Fitting a small helical binder to D-alanyl-D-alanine dipeptidase

How can one small protein satisfy a surface that is partly greasy and partly charged? This site on a D-alanyl-D-alanine dipeptidase from the Bacteroidota/Chlorobiota group mixes valines, an alanine and tyrosines with acidic and other polar side chains. A binder has to cover the nonpolar parts without depriving the polar ones of partners. Every structure and every change in binding described here comes from prediction, with nothing measured.

The target sequence is: MKSLAALLLFLSLSPLVVQAQSGSDELVNIKELIHDIVIDVRYNTTDNFVTKYSGAPQKLYTTDECLVSRAAAERLIVIQDSLRKRGLGLKMYDGYRPRSVQYFMYETLPVEYRAYLANPDQGSHHNRGAAVDVSLVDLATGKELAMPTAFDYFGPEAGHDYTHPDPQVNQNRILLRSMMLDVGKFTEYVVEWWHYQLPAATGFPLVDYQLK

The starting design, a 93-residue minibinder, is: MSEEEYEELLERAEELMEELKELLEEAYREGDYGEYVENLIDVLEMVREKLERGELTAEEVQKALRPILKAIPPPKIRATGLSFEEVKREMGI

Folding the sequences together gives this model.
């Protein structure tokens, strides 16, 4: 009798937990929701920091699908609508990142660079689908606007408090930041001009769905 | 590495840990640097554990500590006594 009552209680709670998280935390393909978004998933290529610092060609994903949580996707749609009015659009460098890939990145990166990565034991907000790495493109040409550094540059020039000698570069970074924060209501990561995250990111589950 | 070198590096690592913990409280109060400071603390903890086990050379310790010693915006804030908002204003951001 006690074991049957415990089983029934467990079953009644399990469906509610799944329903509460399946909506806003559901991983969706952003290209299917924003047809003119530019996808440039660097971890599906050897043009990534792991290749650079390990000295061996590494592809971390086998697909260029860019997934984000539905909550993040809804904000990106509003941002893209605003950018189109300026003849601009988003470029996606990364979205959802499997937690196993975060472990691989951290364990492969030389110790002197690991402070630039979230500890995989705590998890990255990318592993929750709650963070994005982005840039701006000119919609007519598809060309990325000039930014202070390349994506995944590990140094002070990548931070939001850096002043680049070219005023146009600073204006491009500030424009991206204003769209992500003021329009999209993301929060920034002060040391990376490309990285933005949901305010409630810690409430999203860590996931290891593979990008194959 | 000599016993004296290990003890000096451990003492330096502990001093940096206290400095980062104080910085973490300021970083969260100002709202901008908490996550970055937590990453620095995690790296320093790993270095301290490996150093205690004799698993690192002095060169490896220095390489791991370099980014911690050069934590970019917070040293300016501490040296000047300015808040993050004041630093942003002075830098034209």
């Amino acid at each position: 009798m006690k074991s049957l009552a415990a089983l029934l209680l467990f079953l009644s709670l399990s469906p509610l937990v799944v329903q509460a998280q399946s909506g806003s935390d559901e991983l969706v393909n952003i290209k299917e929701l924003i047809h003119d978004i530019v996808i440039d998933v660097r971890y599906n290529t050897t043009d990534n920091f792991v290749t650079k610092y390990s000295g061996a060609p590494q592809k971390l994903y086998t697909t260029d699908e860019c997934l984000v949580s539905r909550a993040a996707a809804e904000r990106l749609i509003v941002i893209q609508d605003s950018l189109r009015k300026r003849g601009l659009g988003l470029k996606m460098y990364d979205g959802y990142r499997p937690r196993s890939v975060q472990y691989f990145m951290y364990e492969t990166l030389p110790v002197e660079y690991r402070a630039y990565l979230a500890n995989p034991d705590q998890g990255s907000h990318h592993n929750r689908g709650a963070a994005v790495d982005v840039s701006l493109v000119d919609l007519a040409t598809g060309k990325e606007l000039a930014m202070p550094t390349a994506f995944d540059y590990f140094g002070p020039e990548a931070g939001h408090d850096y002043t680049h000698p070219d005023p146009q570069v600073n204006q491009n970074r500030i424009l991206l930041r204003s769209m992500m924060l003021d329009v999209g209501k993301f929060t920034e990561y002060v040391v990376e001009w490309w990285h933005y995250q949901l305010p409630a990111a810690t409430g999203f589950p860590l996931v290891d769905y593979q990008l194959k | 590495m000599s016993e004296e070198e290990y003890e000096e590096l451990l003492e330096r690592a502990e001093e940096l840990m206290e400095e980062l913990k104080e910085l973490l409280e300021e970083a969260y109060r100002e709202g901008d640097y908490g996550e970055y400071v937590e990453n620095l603390i995690d790296v320093l903890e790993m270095v301290r554990e490996k150093l205690e086990r004799g698993e690192l050379t002095a060169e490896e310790v220095q390489k791991a500590l370099r980014p911690i010693l050069k934590a970019i915006p917070p040293p300016k804030i501490r040296a000047t006594g300015l808040s993050f908002e004041e630093v942003k204003r002075e830098m034209g951001i």

The binder initially works mainly through its second helix. Its Y33 and Y36 rest on the target loop holding Y189, V190 and V191, while its N39, L40, V43 and M46 follow the target helix holding V111, R114 and A115. Each step alters the current lead, meaning the best design so far. Substitutions always refer to the binder.

What does Y36A+E38I do to the starting design? Predicted affinity decreases, so the start remains the current lead. Y36 lay against the target's Y189 and V191, whereas E38 had no lasting contact. The variant cannot be placed reliably, which leaves the missing aromatic ring as a likely but unproven cause.

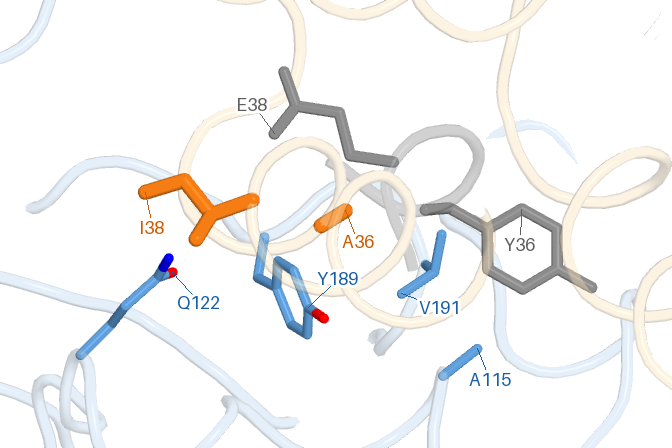
Y36A+E38I near target A115, Q122, Y189 and V191, with old side chains in gray, new ones in orange and target residues in blue. The close-ups each come from a single predicted structure, whose polar contacts are dashed; the discussion ignores those that don't recur across predictions.

How about K21R+D32G? This is a better predicted binder and becomes the current lead. D32, in the loop before the second helix, touched the target's V190 but sat near the like charge of E188. Glycine only grazes V190 and carries no charge. Relief of repulsion may explain the gain, although the binder also shifts and its D42 loses a hydrogen bond to target N119. Position 21 stays clear of the target.

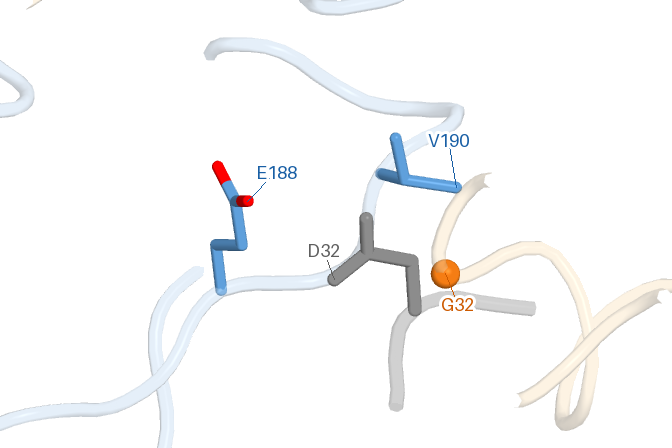
D32G beside target E188 and V190.

Does E35R+V47I+F84Y improve on that? The combination is predicted to be harmful and is dropped. R35 preserves the glutamate's contacts with target Y189 and Q197, I47 rests more fully on V111, and Y84, in the fifth helix, adds packing against I174 and a hydrogen bond to R177. These contacts do not account for the loss.

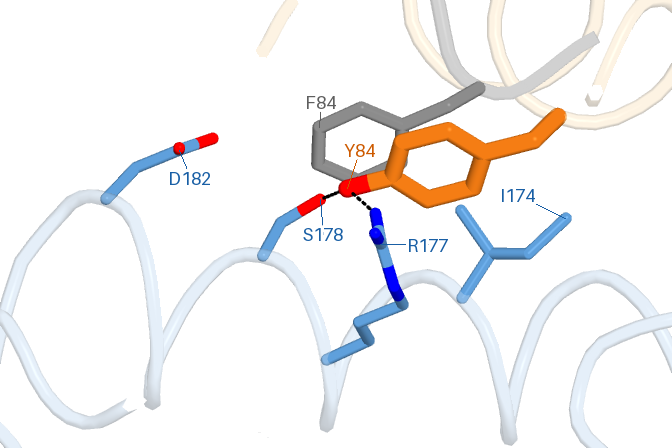
F84Y among target I174, R177, S178 and D182.

What happens with G31W+Y33M+T80Y+I93Y? Predicted affinity falls, and the current lead stands. Y33 hydrogen-bonded to the target's D161 and lay against V190 and V191, but methionine keeps only V190 as the binder shifts. The three new aromatic residues replace marginal contacts and find no steady partner, so they seem to offer nothing in return.

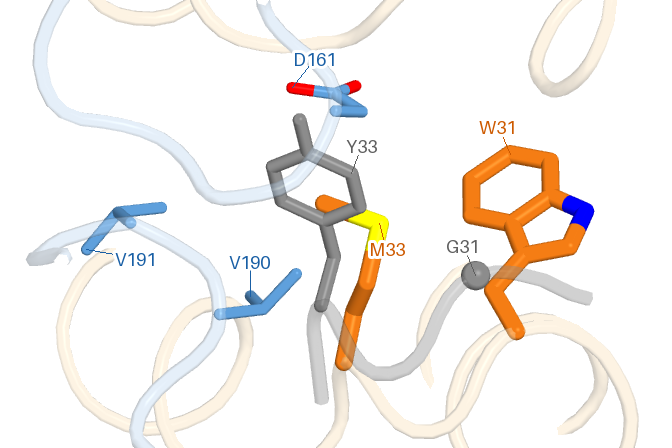
Y33M+G31W with target D161, V190 and V191.

Where does N39Q+A79P take the design? It gives a far poorer predicted binder, with no dependable placement, and is discarded. N39 hydrogen-bonded to both the backbone of target A115 and Y189, a bridge that a longer amide might not fit. A79 had no steady contact, but proline could disturb the fourth helix, where it sits. Either substitution might be responsible.

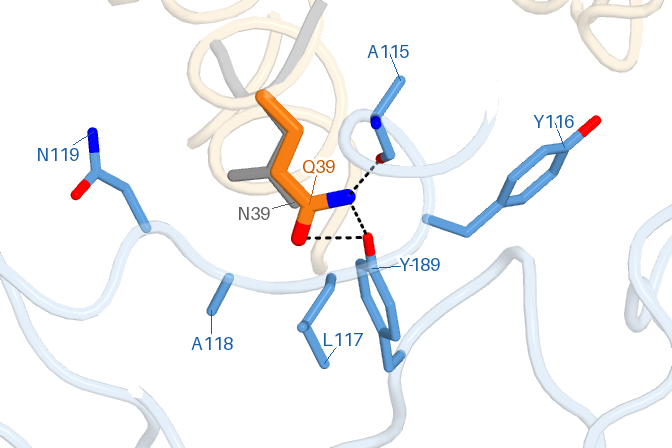
N39Q near the target's A115 to N119 stretch and Y189.

What comes of M46I+L56M+K70R? Predicted affinity increases, and all three are carried forward. M46 touched the target's V111 and R114, while the branched isoleucine sits against Y106 and V111, plausibly a snugger nonpolar fit. The binder's K50 also reaches V111, though its Y33 gives up the D161 hydrogen bond and V191. Neither position 56 nor 70 makes steady contact, but their share of the gain is unknown.

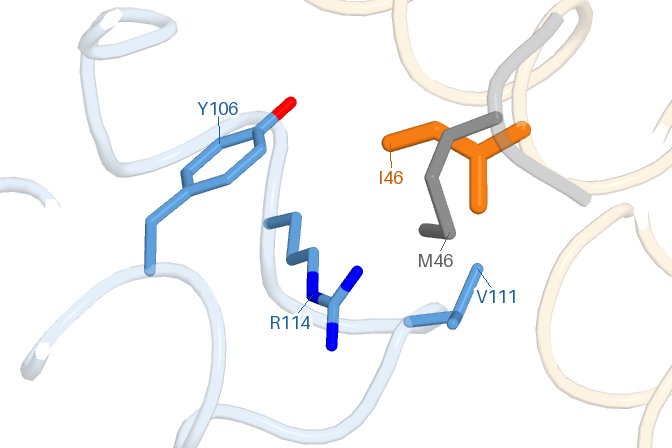
M46I beside target Y106, V111 and R114.

How does V43W+I93L fare? It is predicted to be very harmful, and the current lead is retained. V43 nestled against the target's R114 and A115, while I93, at the binder's tail, had no steady partner. No reliable complex emerges, perhaps because tryptophan needs too much room between the two helices.

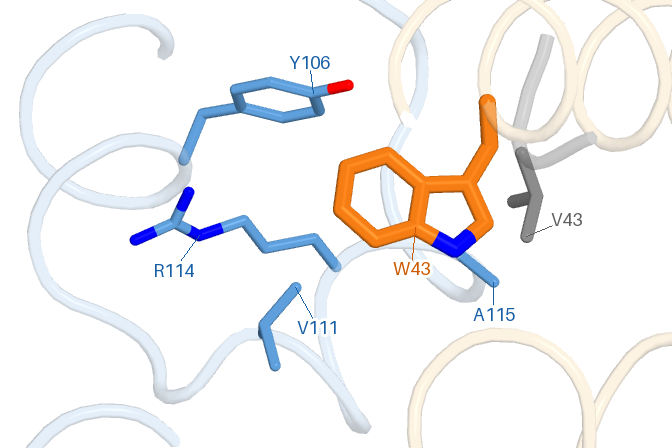
V43W facing target Y106, V111, R114 and A115.

What does E35F do on its own? Predicted affinity drops sharply, so glutamate stays. In the current lead, E35 hydrogen-bonds to the target's H125 and Q197 and touches Y189. Phenylalanine keeps only the Y189 contact, and the binder shifts. As the sole substitution, it ties the loss to this position, most likely to the broken hydrogen bonds.

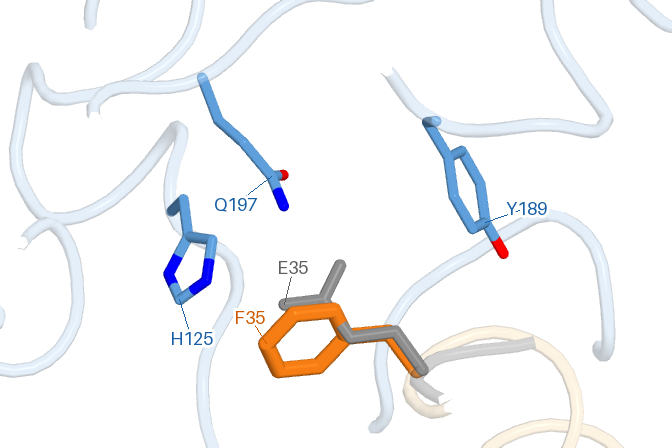
E35F with target H125, Y189 and Q197.

And E35Q+V43E? This is a much poorer predicted binder and is set aside. Q35 still hydrogen-bonds to target Q197 but loses H125. E43 hydrogen-bonds to Y106 and keeps R114, yet leaves A115. As the binder moves, its I46 comes off Y106 and V111. New contacts elsewhere apparently cannot repay the weakened anchor and the charge placed on a nonpolar patch.

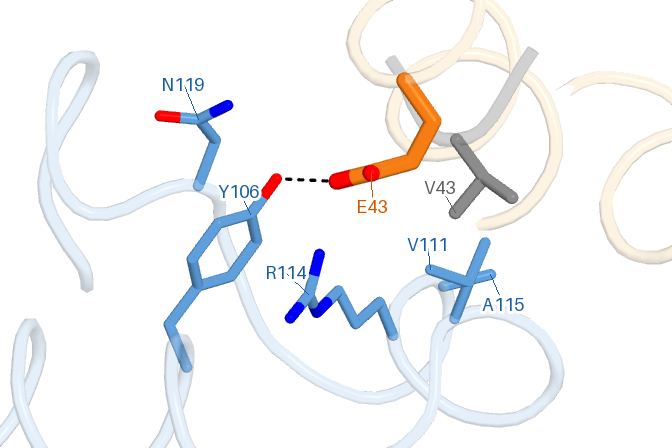
V43E near target Y106, V111, R114, A115 and N119.

What is the effect of Y36D alone? It is predicted to be severely harmful, and tyrosine remains. Y36 covered the target's A115, Y189, V190 and V191. With aspartate, the binder adopts a different placement in which D36 merely brushes Q197. A short, charged side chain seems a poor match for this largely nonpolar hollow.

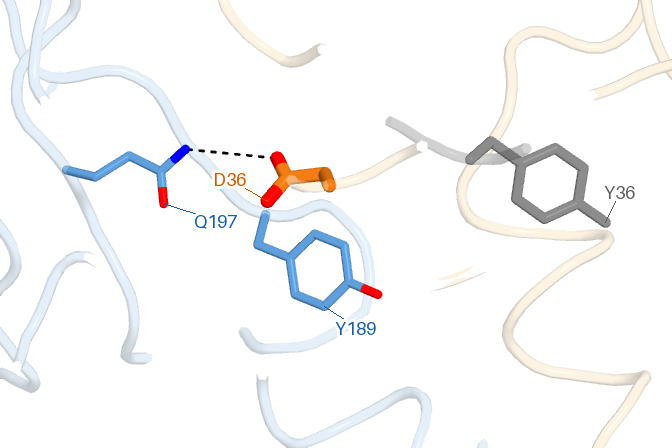
Y36D with target Y189 and Q197, the old binder overlaid on the new placement.

What about Y36F+I46M+M56L+K88A, which restores two starting residues? Predicted affinity decreases greatly, leaving the current lead in place. In a shifted complex, F36 keeps most of the tyrosine's contacts, trading target V190 for Y116. M46 holds V111 but loses Y106, and positions 56 and 88 remain away from the target. The missing hydroxyl may matter, but so may the reversals.

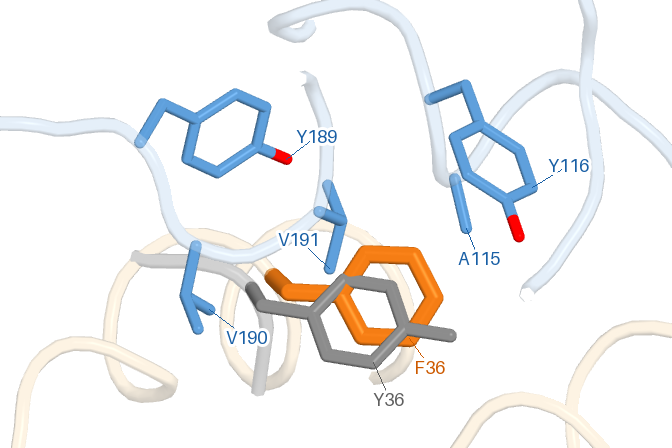
Y36F among target A115, Y116, Y189, V190 and V191.

How does the design respond to P67A? The substitution is predicted to be helpful and joins the current lead. P67, in the third helix, scarcely reached the target's E112, whereas alanine packs against both V111 and E112. Alanine also restores a backbone NH, which may let the helix settle more comfortably. The binder shifts, its Y33 and Y36 gaining contacts while V43, I46 and K50 lose some.

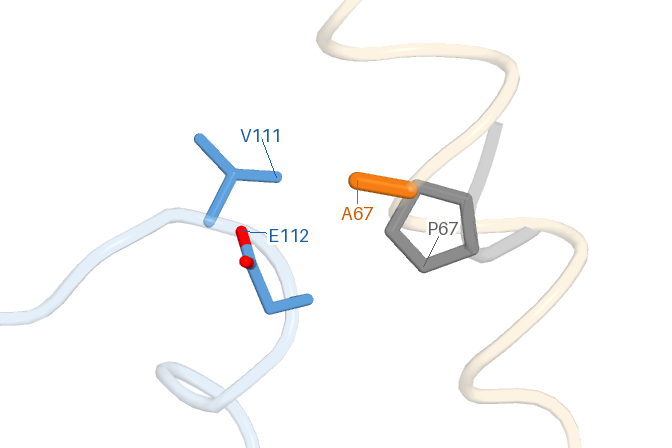
P67A beside target V111 and E112, the old binder overlaid on the new placement.

What follows from A13I+V47I+R70V+K76L? The result is a better predicted binder, and all four are kept. I47 reaches target V111, which V47 did not steadily touch, and V70 grazes P156. Positions 13 and 76 make no steady contact. With another shift, the binder's E35 regains its hydrogen bond to H125 and D42 its bond to N119, though N39 loses its bond to the A115 backbone. V47I also appeared in an earlier losing combination, so its own contribution is uncertain.

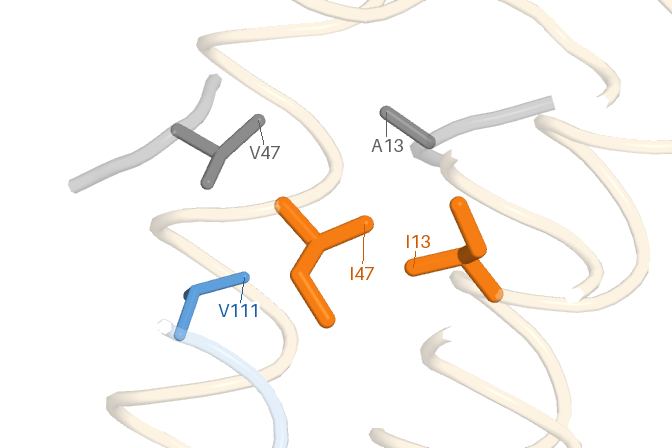
V47I+A13I, with target V111.

What does Y36A+V43Y+I46F+A64L bring? Predicted affinity falls steeply, and none is adopted. Y36 covered target Y189 through V191, V43 and I46 shared V111, and A64 skimmed V111 and E112. The variant has no trustworthy placement. It may well empty one patch while overcrowding the other.

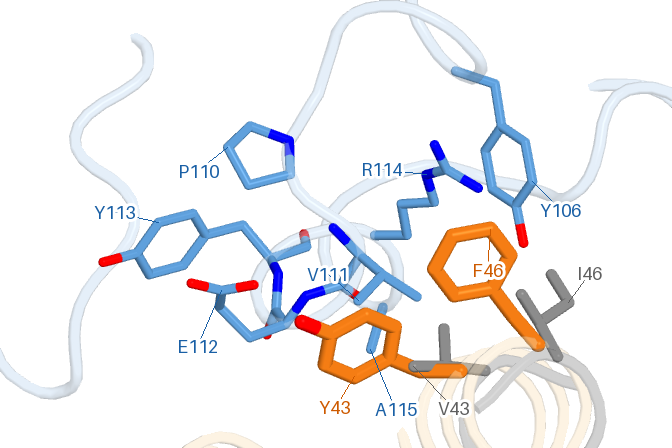
V43Y+I46F near target Y106, V111, R114 and A115, the variant overlaid on the earlier design's placement.

How does Y36A+I46F+P75K compare with the current lead? It is a far poorer predicted binder and is rejected. A36 retains target Y189 and V191 but loses V190, F46 exchanges Y106 for R114, and K75 hardly reaches D161, against which proline packed. The binder's N39 and V43 also leave A115. A new salt bridge from binder K63 to target E112 appears insufficient to compensate.

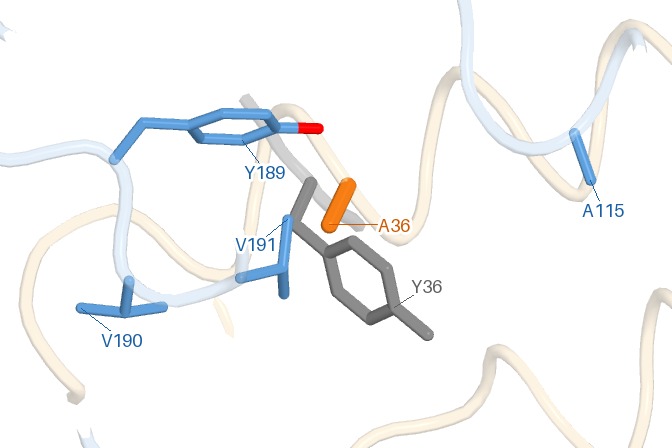
Y36A with target A115, Y189, V190 and V191.

And what of G32E+Y36A+P75K? This is predicted to be harmful, so the current lead holds. A36 and K75 give up the same contacts as before, and the K63 salt bridge returns. E32, like glycine, only brushes target E188 and V190, but brings back a negative charge. The loss is milder than in the previous step, suggesting that I46F costs more than G32E in this setting.

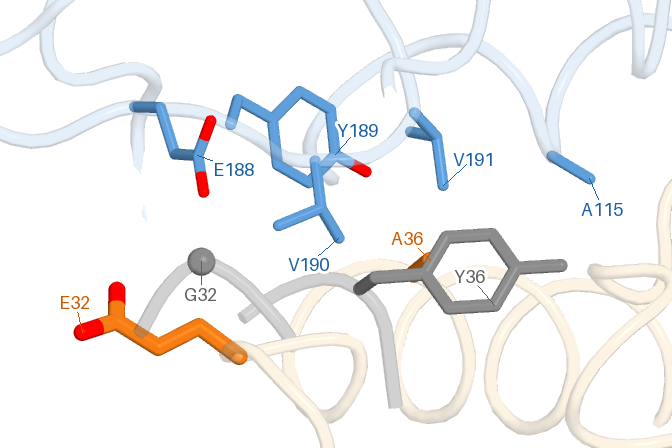
Y36A+G32E near target A115, E188, Y189, V190 and V191.

The best design overall carries A13I+K21R+D32G+M46I+V47I+L56M+P67A+K70V+K76L. It is a far better predicted binder than the start, and its interface is modelled with confidence.

Its sequence is: MSEEEYEELLERIEELMEELRELLEEAYREGGYGEYVENLIDVLEIIREKLERGEMTAEEVQKALRAILVAIPPPLIRATGLSFEEVKREMGI

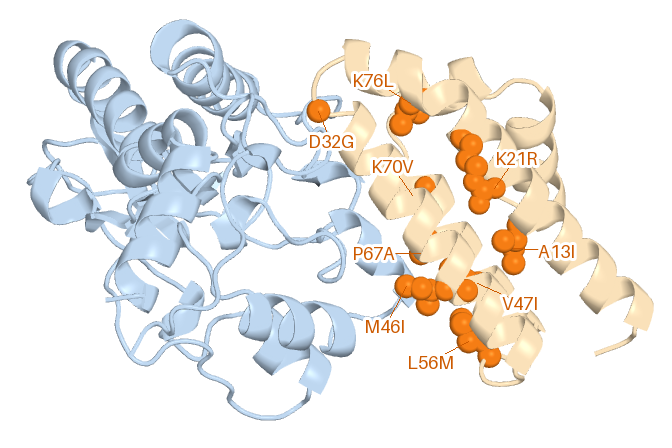
The whole final complex, with the target in pale blue, the binder in pale orange and side chains that differ from the start as orange spheres.

So what does this target want? The predictions favor a second helix with tyrosine at 36 against the target's Y189, V190 and V191, and glutamate at 35 hydrogen-bonding to H125 and Q197. Binder Y33, N39 and D42 supply further hydrogen bonds to target D161, Y189 and N119, respectively. Around the target's Y106, V111 and A115, the favored side chains are aliphatic: L40, V43, I46 and I47, supported by M56 and, toward E112, by A67 and I68. Binder P73 and P75 rest on target V191 and D161.

The predictions argue against aspartate at 36 and phenylalanine at 35. More tentatively, because these substitutions came in groups, they disfavor alanine at 36, a longer amide at 39, aromatic bulk at 43 or 46, charge at 43, and an acid at 32 near the target's E188.